The target was an N-acetyltransferase domain-containing protein from Pseudomonadota.

Target sequence: MSDVRLEPVPGSDPGLTLALSASGLPIEDLGEPGRSFFRAVSSDGGTIGYAGIETCGDAVLLRSMVILPEHRGKSFGRSLIKETLKAVKESSAVFLATTTAAPFFESLGFVAVERADAPSAVLATRQLSGICPASATIMKLSNPPT

Starting antibody Fv: VH: DVQLQESGPSLVKPSQTLSLTCSVTGDPDSIGMLSWIRKFPGNRLEYMGYVWFDGTANYNPSLKSRISITRDTSKNQYYLDLNSVTTEDTATYYCANGNFEYWGQGTLVTVSA VL: DIVLTQSPATLSVTPGNSVSLSCRASQSIGKLLHWYQQKSHESPRLLIKYASKLESGIPSRFRGRGRGTRFRLSINSVETEDFGMYFCQQLNEFPYTFGGGTKLEIK

Here is the predicted structure of the unmutated complex.
Amino acid sequence: MSDVRLEPVPGSDPGLTLALSASGLPIEDLGEPGRSFFRAVSSDGGTIGYAGIETCGDAVLLRSMVILPEHRGKSFGRSLIKETLKAVKESSAVFLATTTAAPFFESLGFVAVERADAPSAVLATRQLSGICPASATIMKLSNPPT
Amino acid sequence: DVQLQESGPSLVKPSQTLSLTCSVTGDPDSIGMLSWIRKFPGNRLEYMGYVWFDGTANYNPSLKSRISITRDTSKNQYYLDLNSVTTEDTATYYCANGNFEYWGQGTLVTVSA
Amino acid sequence: DIVLTQSPATLSVTPGNSVSLSCRASQSIGKLLHWYQQKSHESPRLLIKYASKLESGIPSRFRGRGRGTRFRLSINSVETEDFGMYFCQQLNEFPYTFGGGTKLEIK
Repeated sequence: MSDVRLEPVPGSDPGLTLALSASGLPIEDLGEPGRSFFRAVSSDGGTIGYAGIETCGDAVLLRSMVILPEHRGKSFGRSLIKETLKAVKESSAVFLATTTAAPFFESLGFVAVERADAPSAVLATRQLSGICPASATIMKLSNPPT
Repeated sequence: DVQLQESGPSLVKPSQTLSLTCSVTGDPDSIGMLSWIRKFPGNRLEYMGYVWFDGTANYNPSLKSRISITRDTSKNQYYLDLNSVTTEDTATYYCANGNFEYWGQGTLVTVSA
Repeated sequence: DIVLTQSPATLSVTPGNSVSLSCRASQSIGKLLHWYQQKSHESPRLLIKYASKLESGIPSRFRGRGRGTRFRLSINSVETEDFGMYFCQQLNEFPYTFGGGTKLEIK
């Protein structure tokens, strides 16, 4: 079993910023309100990656999710998502945007949603209104297990 | 490629627990979510619930007091337990993967005295 | 729970003719609807995902369309292998409910 523990970090955390930049992920809005970021730590104490959540009215956007290169392919991706979802308030619908990982999220029960069908609060986020490419697939999970 | 197969008793008495196994062959890491669905006589389908890769589960509220869905990673098996069954639980039971592309063949369970 | 109402309950057709099956949702589900075929003694077979995306290996005579609360499955020039049950399923919110089905039978 891949044990992953999340530690809160500020949006200014150097490790978060470095990991996101190295993965080509946006860093422009990390300091803005309504966002929470986490460092993912293995049972051995090593950093395996980072994750973020952004409040969007009654919904939550999962964002800034990265597994460091040396830890990829070890099922840490599923553990990171599960642990991040524990920080999400009960009964919130969960959204994300991805260019390459739609099949991975479908295996977890996420479904692809057309932009016209996503909540306006989710579409108004900086991630979905400007930063993510128009080709990104928006995905939803309505009842995440707790 | 993934293959799913349901197994378990074909006959269960009222008030007992119905226990079924879904065995997964092929890529062991391909299942992120495993669902149970049943088909009643008369062709009505009911989504029962699912279990995630980590063992957490979500259940149809209509069944939540009676249902348990679990897994054993060492055996690549998933389990359905339905407590306190009645004749109305007579159905063909299926397991399916997270995107519903793969289904088991189904197993008929009759609840009868 | 989201209720899916399929109509008609039974549809009799002569092979070669075309048919259209209906699925209506009790609330908007966007395009989060899948269609399945189930023949006697078989498992459900996924035909169409997300209202209109044809699954690999499914004949092009099957076509899905719709959004919101109204969805249709069309079968152009029905073949004898197409007879059986057809179900819709919504994926918008848990539990991921199914419609009551439409039986497609030979006239």

All structures and binding effects described here were computed, and none has been tested by experiment.

## Variant 1

H:N99S/L:K31R/L:Y50L was predicted to bind about as well as the starting design, which remained the incumbent. (H: and L: mark the heavy and light chains, target residues have no prefix, and each chain is numbered sequentially.) Arginine preserved the salt bridge from L:31 to E114, and H:99 still only grazed E106. Leucine at L:50 kept contact with A112 but gave up the tyrosine's V111 contact and its hydrogen bonds to E106 and the A112 backbone. The L:K49 salt bridge to E106 also disappeared. The contacts did not explain why these losses were tolerated.

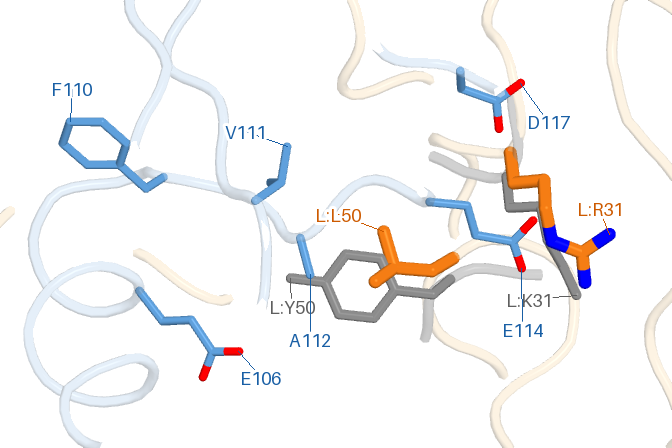
L:Y50L and L:K31R near E106, V111, A112 and E114, with old side chains gray, new ones orange and target residues blue. Here and below, any dashes link polar atoms that lie close in one sampled model; the text goes by what most predictions agree on, which may be fewer bonds.

## Variant 2

H:S30E/H:G98E/L:G30D came out far behind in the prediction. The original residues lay at the fringe of contact: H:S30 by R78 and S107, H:G98 by E106 and S107, and L:G30 by D117. The variant could not be placed reliably, but replacing glycines with acids beside acidic target residues may have caused repulsion and crowding.

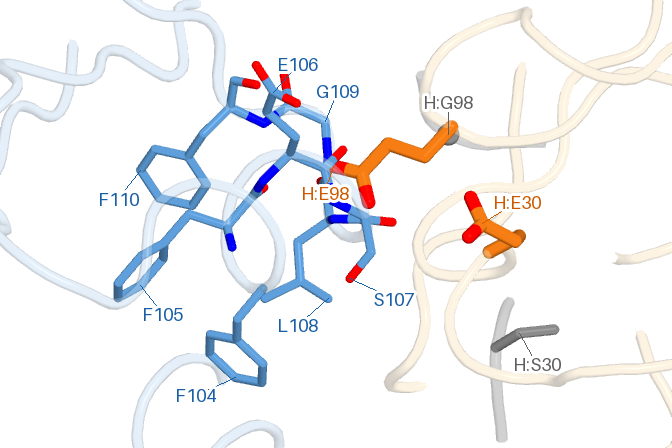
H:G98E and H:S30E laid onto the incumbent's pose near E106, S107 and G109.

## Variant 3

L:Y50W was predicted to bind much more weakly. This CDR-L2 tyrosine had rested against V111 and A112 while hydrogen bonding to E106 and the A112 backbone. Tryptophan yielded no dependable binding geometry. Since the smaller leucine had been tolerated in variant 1, excess bulk was a likelier cause than loss of the hydroxyl alone.

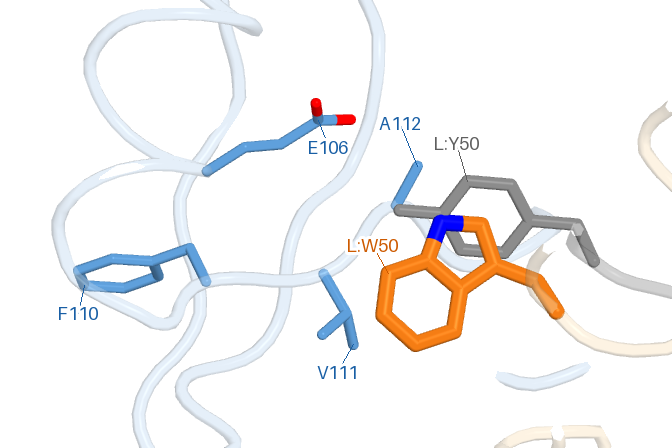
L:Y50W beside E106, F110, V111 and A112.

## Variant 4

With H:S30W/H:F53Q/H:N99H, predicted binding was far worse. H:F53 had lain against R78 and L108, whereas H:S30 and H:N99 had scarcely reached the target. The new complex was too uncertain to interpret, so the loss of a ring at one position could not be separated from added bulk at the others.

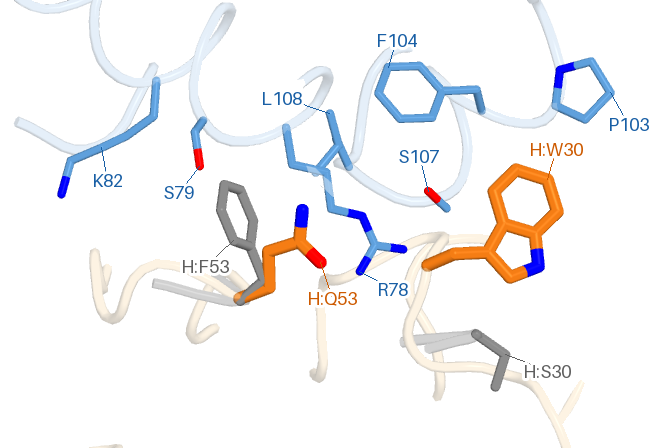
H:S30W and H:F53Q superimposed on the incumbent's pose near R78, S107 and L108.

## Variant 5

L:N92E left predicted binding essentially unchanged and was not kept. The CDR-L3 asparagine had hydrogen bonded to K140 through both backbone and side chain. Glutamate exchanged those bonds for a salt bridge, while H:W52 lost contact with K82. The gain and losses may have cancelled.

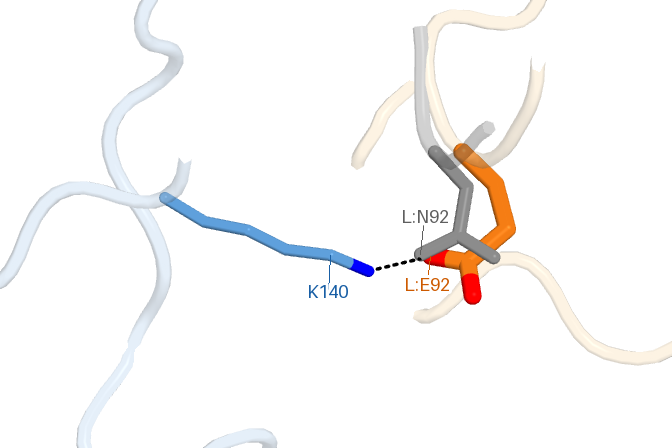
L:N92E next to K140.

## Variant 6

H:F53Q/L:K49T/L:Y96N was predicted to bind worse. Glutamine surrendered the phenylalanine's packing against R78 and L108, and threonine removed the framework salt bridge to E106. H:I31 also lost its backbone hydrogen bond to R78. Although L:N96 formed new hydrogen bonds to S142 and N143, these apparently did not repay the losses.

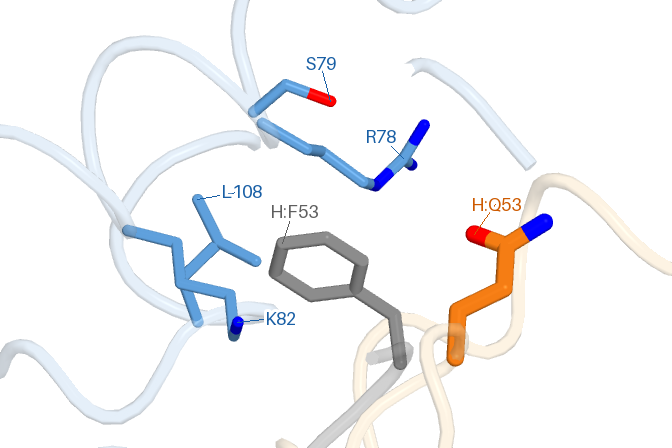
H:F53Q among R78, S79, K82 and L108.

## Variant 7

The single substitution H:D54H fell far behind the incumbent in the prediction. Histidine in this CDR-H2 position still touched K82 and also reached S79, but the aspartate's salt bridge to K82 was gone. The result suggested that the negative charge mattered much more than simple contact with the lysine.

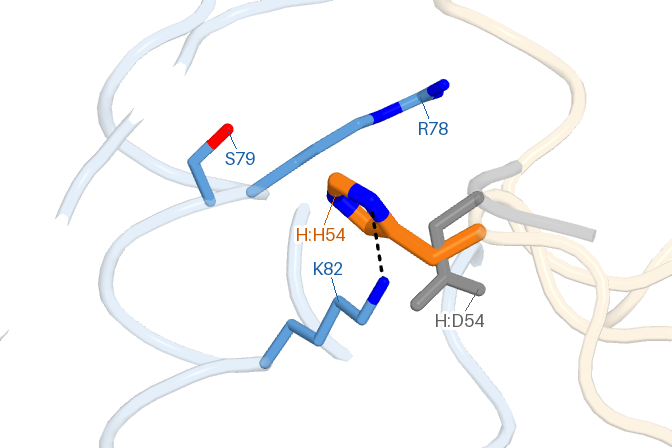
H:D54H beside R78, S79 and K82.

## Variant 8

L:N92D was predicted to bind more tightly and became the incumbent. Aspartate, nearly the same shape as asparagine, retained the backbone hydrogen bond to K140 while forming a salt bridge with it. The longer glutamate of variant 5 had made the bridge without that bond, so side-chain length probably decided whether the charge paid off.

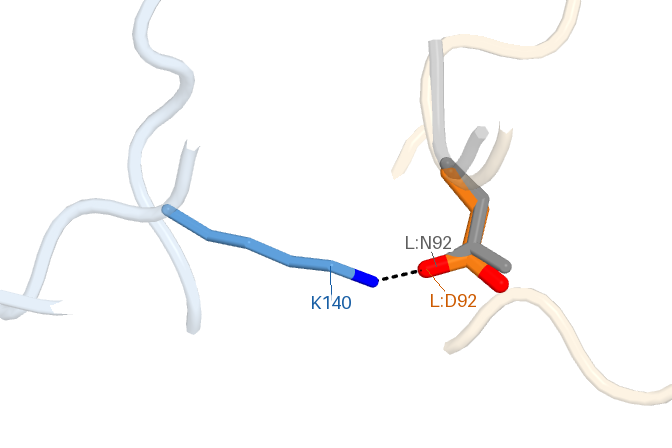
L:N92D next to K140.

## Variant 9

H:M33V/H:G98A/H:N99A came out ahead in the prediction and was carried forward alongside L:N92D. Valine kept the backbone hydrogen bond with S107 and the contact with L108, though not that with G109. In CDR-H3, the added methyl group of H:A98 settled against S107, while H:99 stayed marginal. Elsewhere, H:D29 gained a salt bridge to R78, and H:W52 lost its bond to the L108 backbone. A closer fit around S107 was plausible, but no single substitution could be credited.

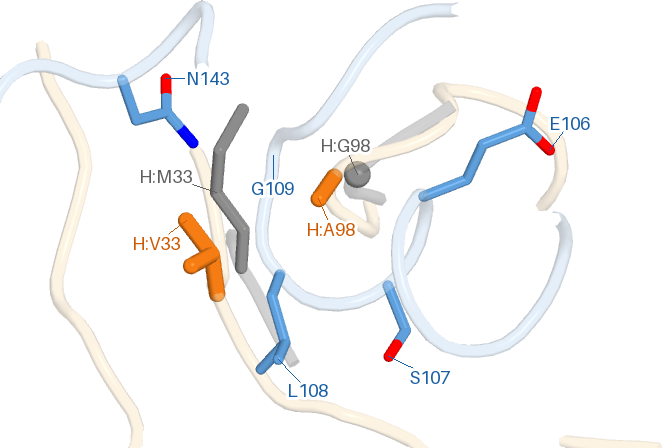
H:M33V and H:G98A around S107, L108 and G109.

## Variant 10

H:P28S/H:A98G/L:D92N was predicted to bind more weakly than the new incumbent. Glycine withdrew the methyl group from S107, and asparagine replaced the K140 salt bridge with neutral hydrogen bonding. Serine only brushed R78, and removing proline may have loosened CDR-H1. Any of these changes could have contributed.

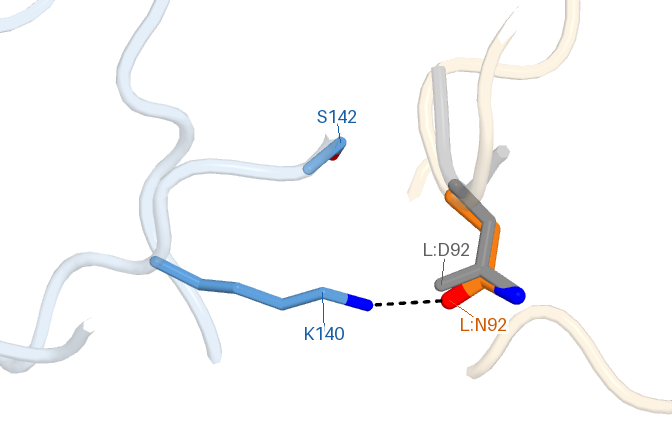
L:D92N near K140 and S142.

## Variant 11

The prediction placed H:D29L/H:F53L/H:D54Y far behind. In the incumbent, the aspartates formed salt bridges with R78 and K82, and H:F53 lay across R78, S79, K82 and L108. No trustworthy pose emerged for the variant. Stripping acids from opposite this basic helix was a likely cause, consistent with variant 7.

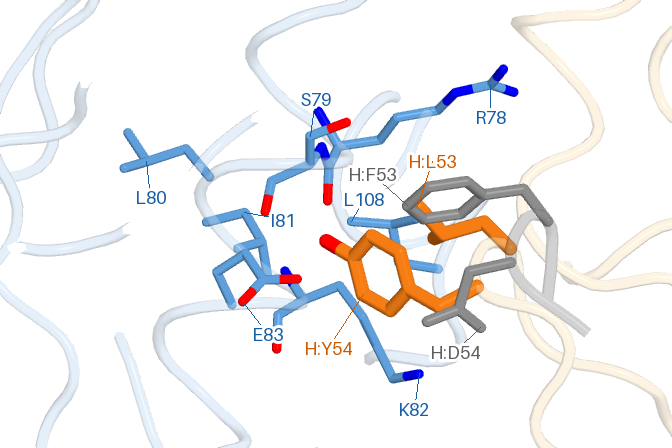
H:F53L and H:D54Y laid onto the incumbent's pose near R78, S79, K82 and L108.

## Variant 12

For H:D29L/H:A98R/L:L91M, the prediction was worse binding. Arginine reached out to hydrogen bond with S142, N143 and the G109 backbone, and methionine added contact with V111. However, leucine at H:29 forfeited the R78 salt bridge, and backbone hydrogen bonds from H:G32 to S107 and from L:D92 to K140 were lost. The new interactions seemed to be worth less than those that disappeared.

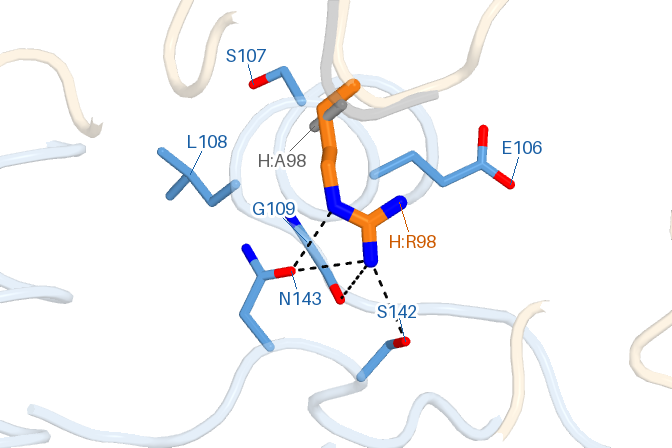
H:A98R with S107, G109, S142 and N143.

## Variant 13

H:T56D/L:G30K/L:D92N was predicted to bind better, and all three substitutions entered the incumbent. At H:56, a hydrogen bond to K82 became a salt bridge, so that H:D54 and H:D56 both engaged this lysine. L:K30 made contact with the acidic D117, although it also approached the positive K140. L:N92 no longer held K140 and only skimmed S142. Since aspartate had been favored there in variant 8, the other substitutions probably supplied the gain, in unknown shares.

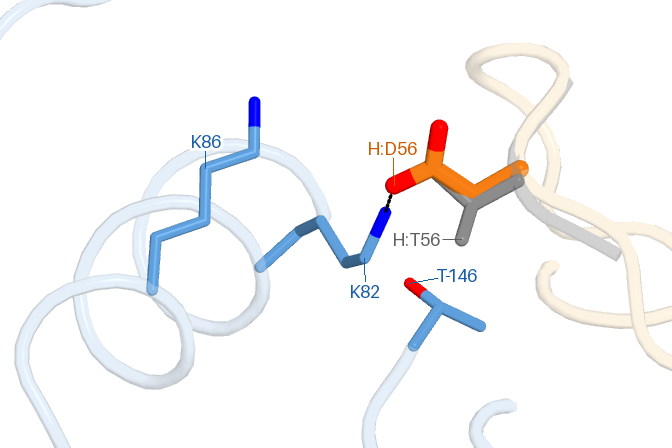
H:T56D near K82, K86 and T146.

## Variant 14

H:W52Y/L:Y50F/L:F94L was predicted to bind far more weakly, and its placement on the target was uncertain. H:W52 had covered K82, L85 and L108, L:F94 had rested on P144, and L:Y50 had hydrogen bonded to E106 and the A112 backbone. Though each substitution was fairly conservative, together they shrank two hydrophobic side chains and removed a hydroxyl, perhaps weakening several anchors at once.

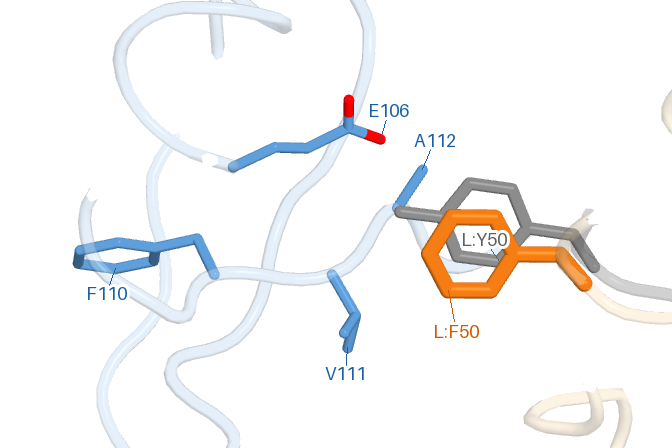
L:Y50F superimposed on the incumbent's pose beside E106, V111 and A112.

## Variant 15

H:I31V/H:A98G/L:E93S came out about level in the prediction, so the incumbent stood. H:31 bonded to R78 through its backbone, which valine could do equally well, and L:93 had no persistent target contact in either form. Glycine lost the packing against S107 while H:A99 gained contact with E106, suggesting that the H:98 methyl group was dispensable in this setting.

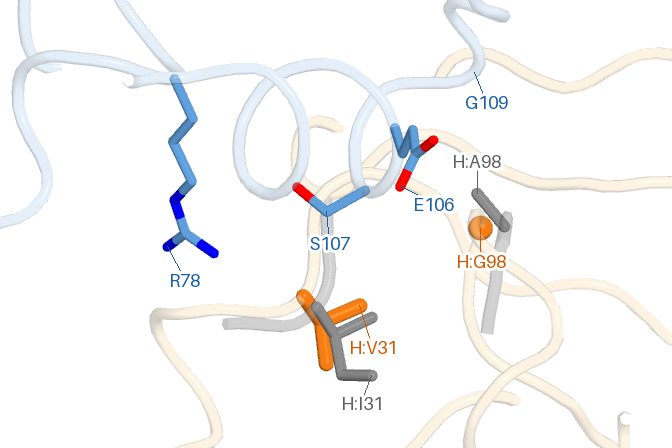
H:A98G and H:I31V near R78, E106 and S107.

## The resulting design

The best design overall was variant 13, which was predicted to bind far better than the start. It carried H:M33V/H:T56D/H:G98A/H:N99A/L:G30K, with L:92 restored to asparagine.

Final sequence: VH: DVQLQESGPSLVKPSQTLSLTCSVTGDPDSIGVLSWIRKFPGNRLEYMGYVWFDGDANYNPSLKSRISITRDTSKNQYYLDLNSVTTEDTATYYCANAAFEYWGQGTLVTVSA VL: DIVLTQSPATLSVTPGNSVSLSCRASQSIKKLLHWYQQKSHESPRLLIKYASKLESGIPSRFRGRGRGTRFRLSINSVETEDFGMYFCQQLNEFPYTFGGGTKLEIK

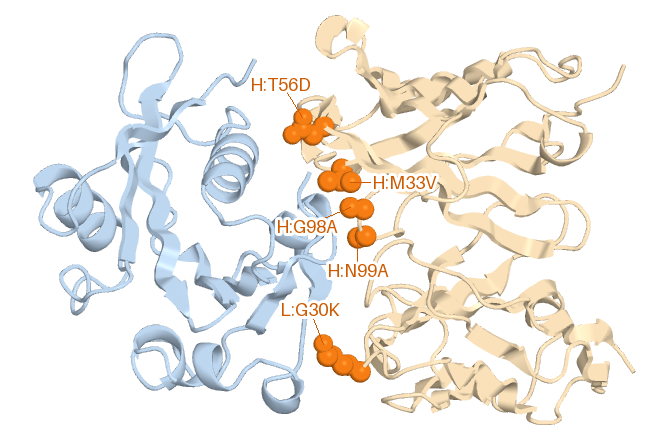
The whole final complex, with the target pale blue, the binder pale orange and side chains that differ from the start shown as orange spheres.

The predictions favored a binder that matched two oppositely charged regions of the target. The basic helix bearing R78 and K82 was best met by aspartates at H:29, H:54 and H:56, with the clearest evidence at H:54. The acidic E106, E114 and D117 were met by basic side chains at L:30, L:31, L:49 and L:67. Opposite K140, aspartate at L:92 was preferred to glutamate, although the best design did without either.

The favored designs also kept aromatic side chains at H:W52 and H:F53 against the basic helix, at L:Y50 against V111 and A112, and at H:Y50 and L:F94 near N143 and P144. Compact residues at H:33, H:98 and H:99 suited the close approach around S107, though they were only ever changed in combinations. The predictions argued against removing the acids facing R78 and K82, placing tryptophan at L:50, or trimming several aromatic contacts together, and, less directly, against a long charged side chain at H:98.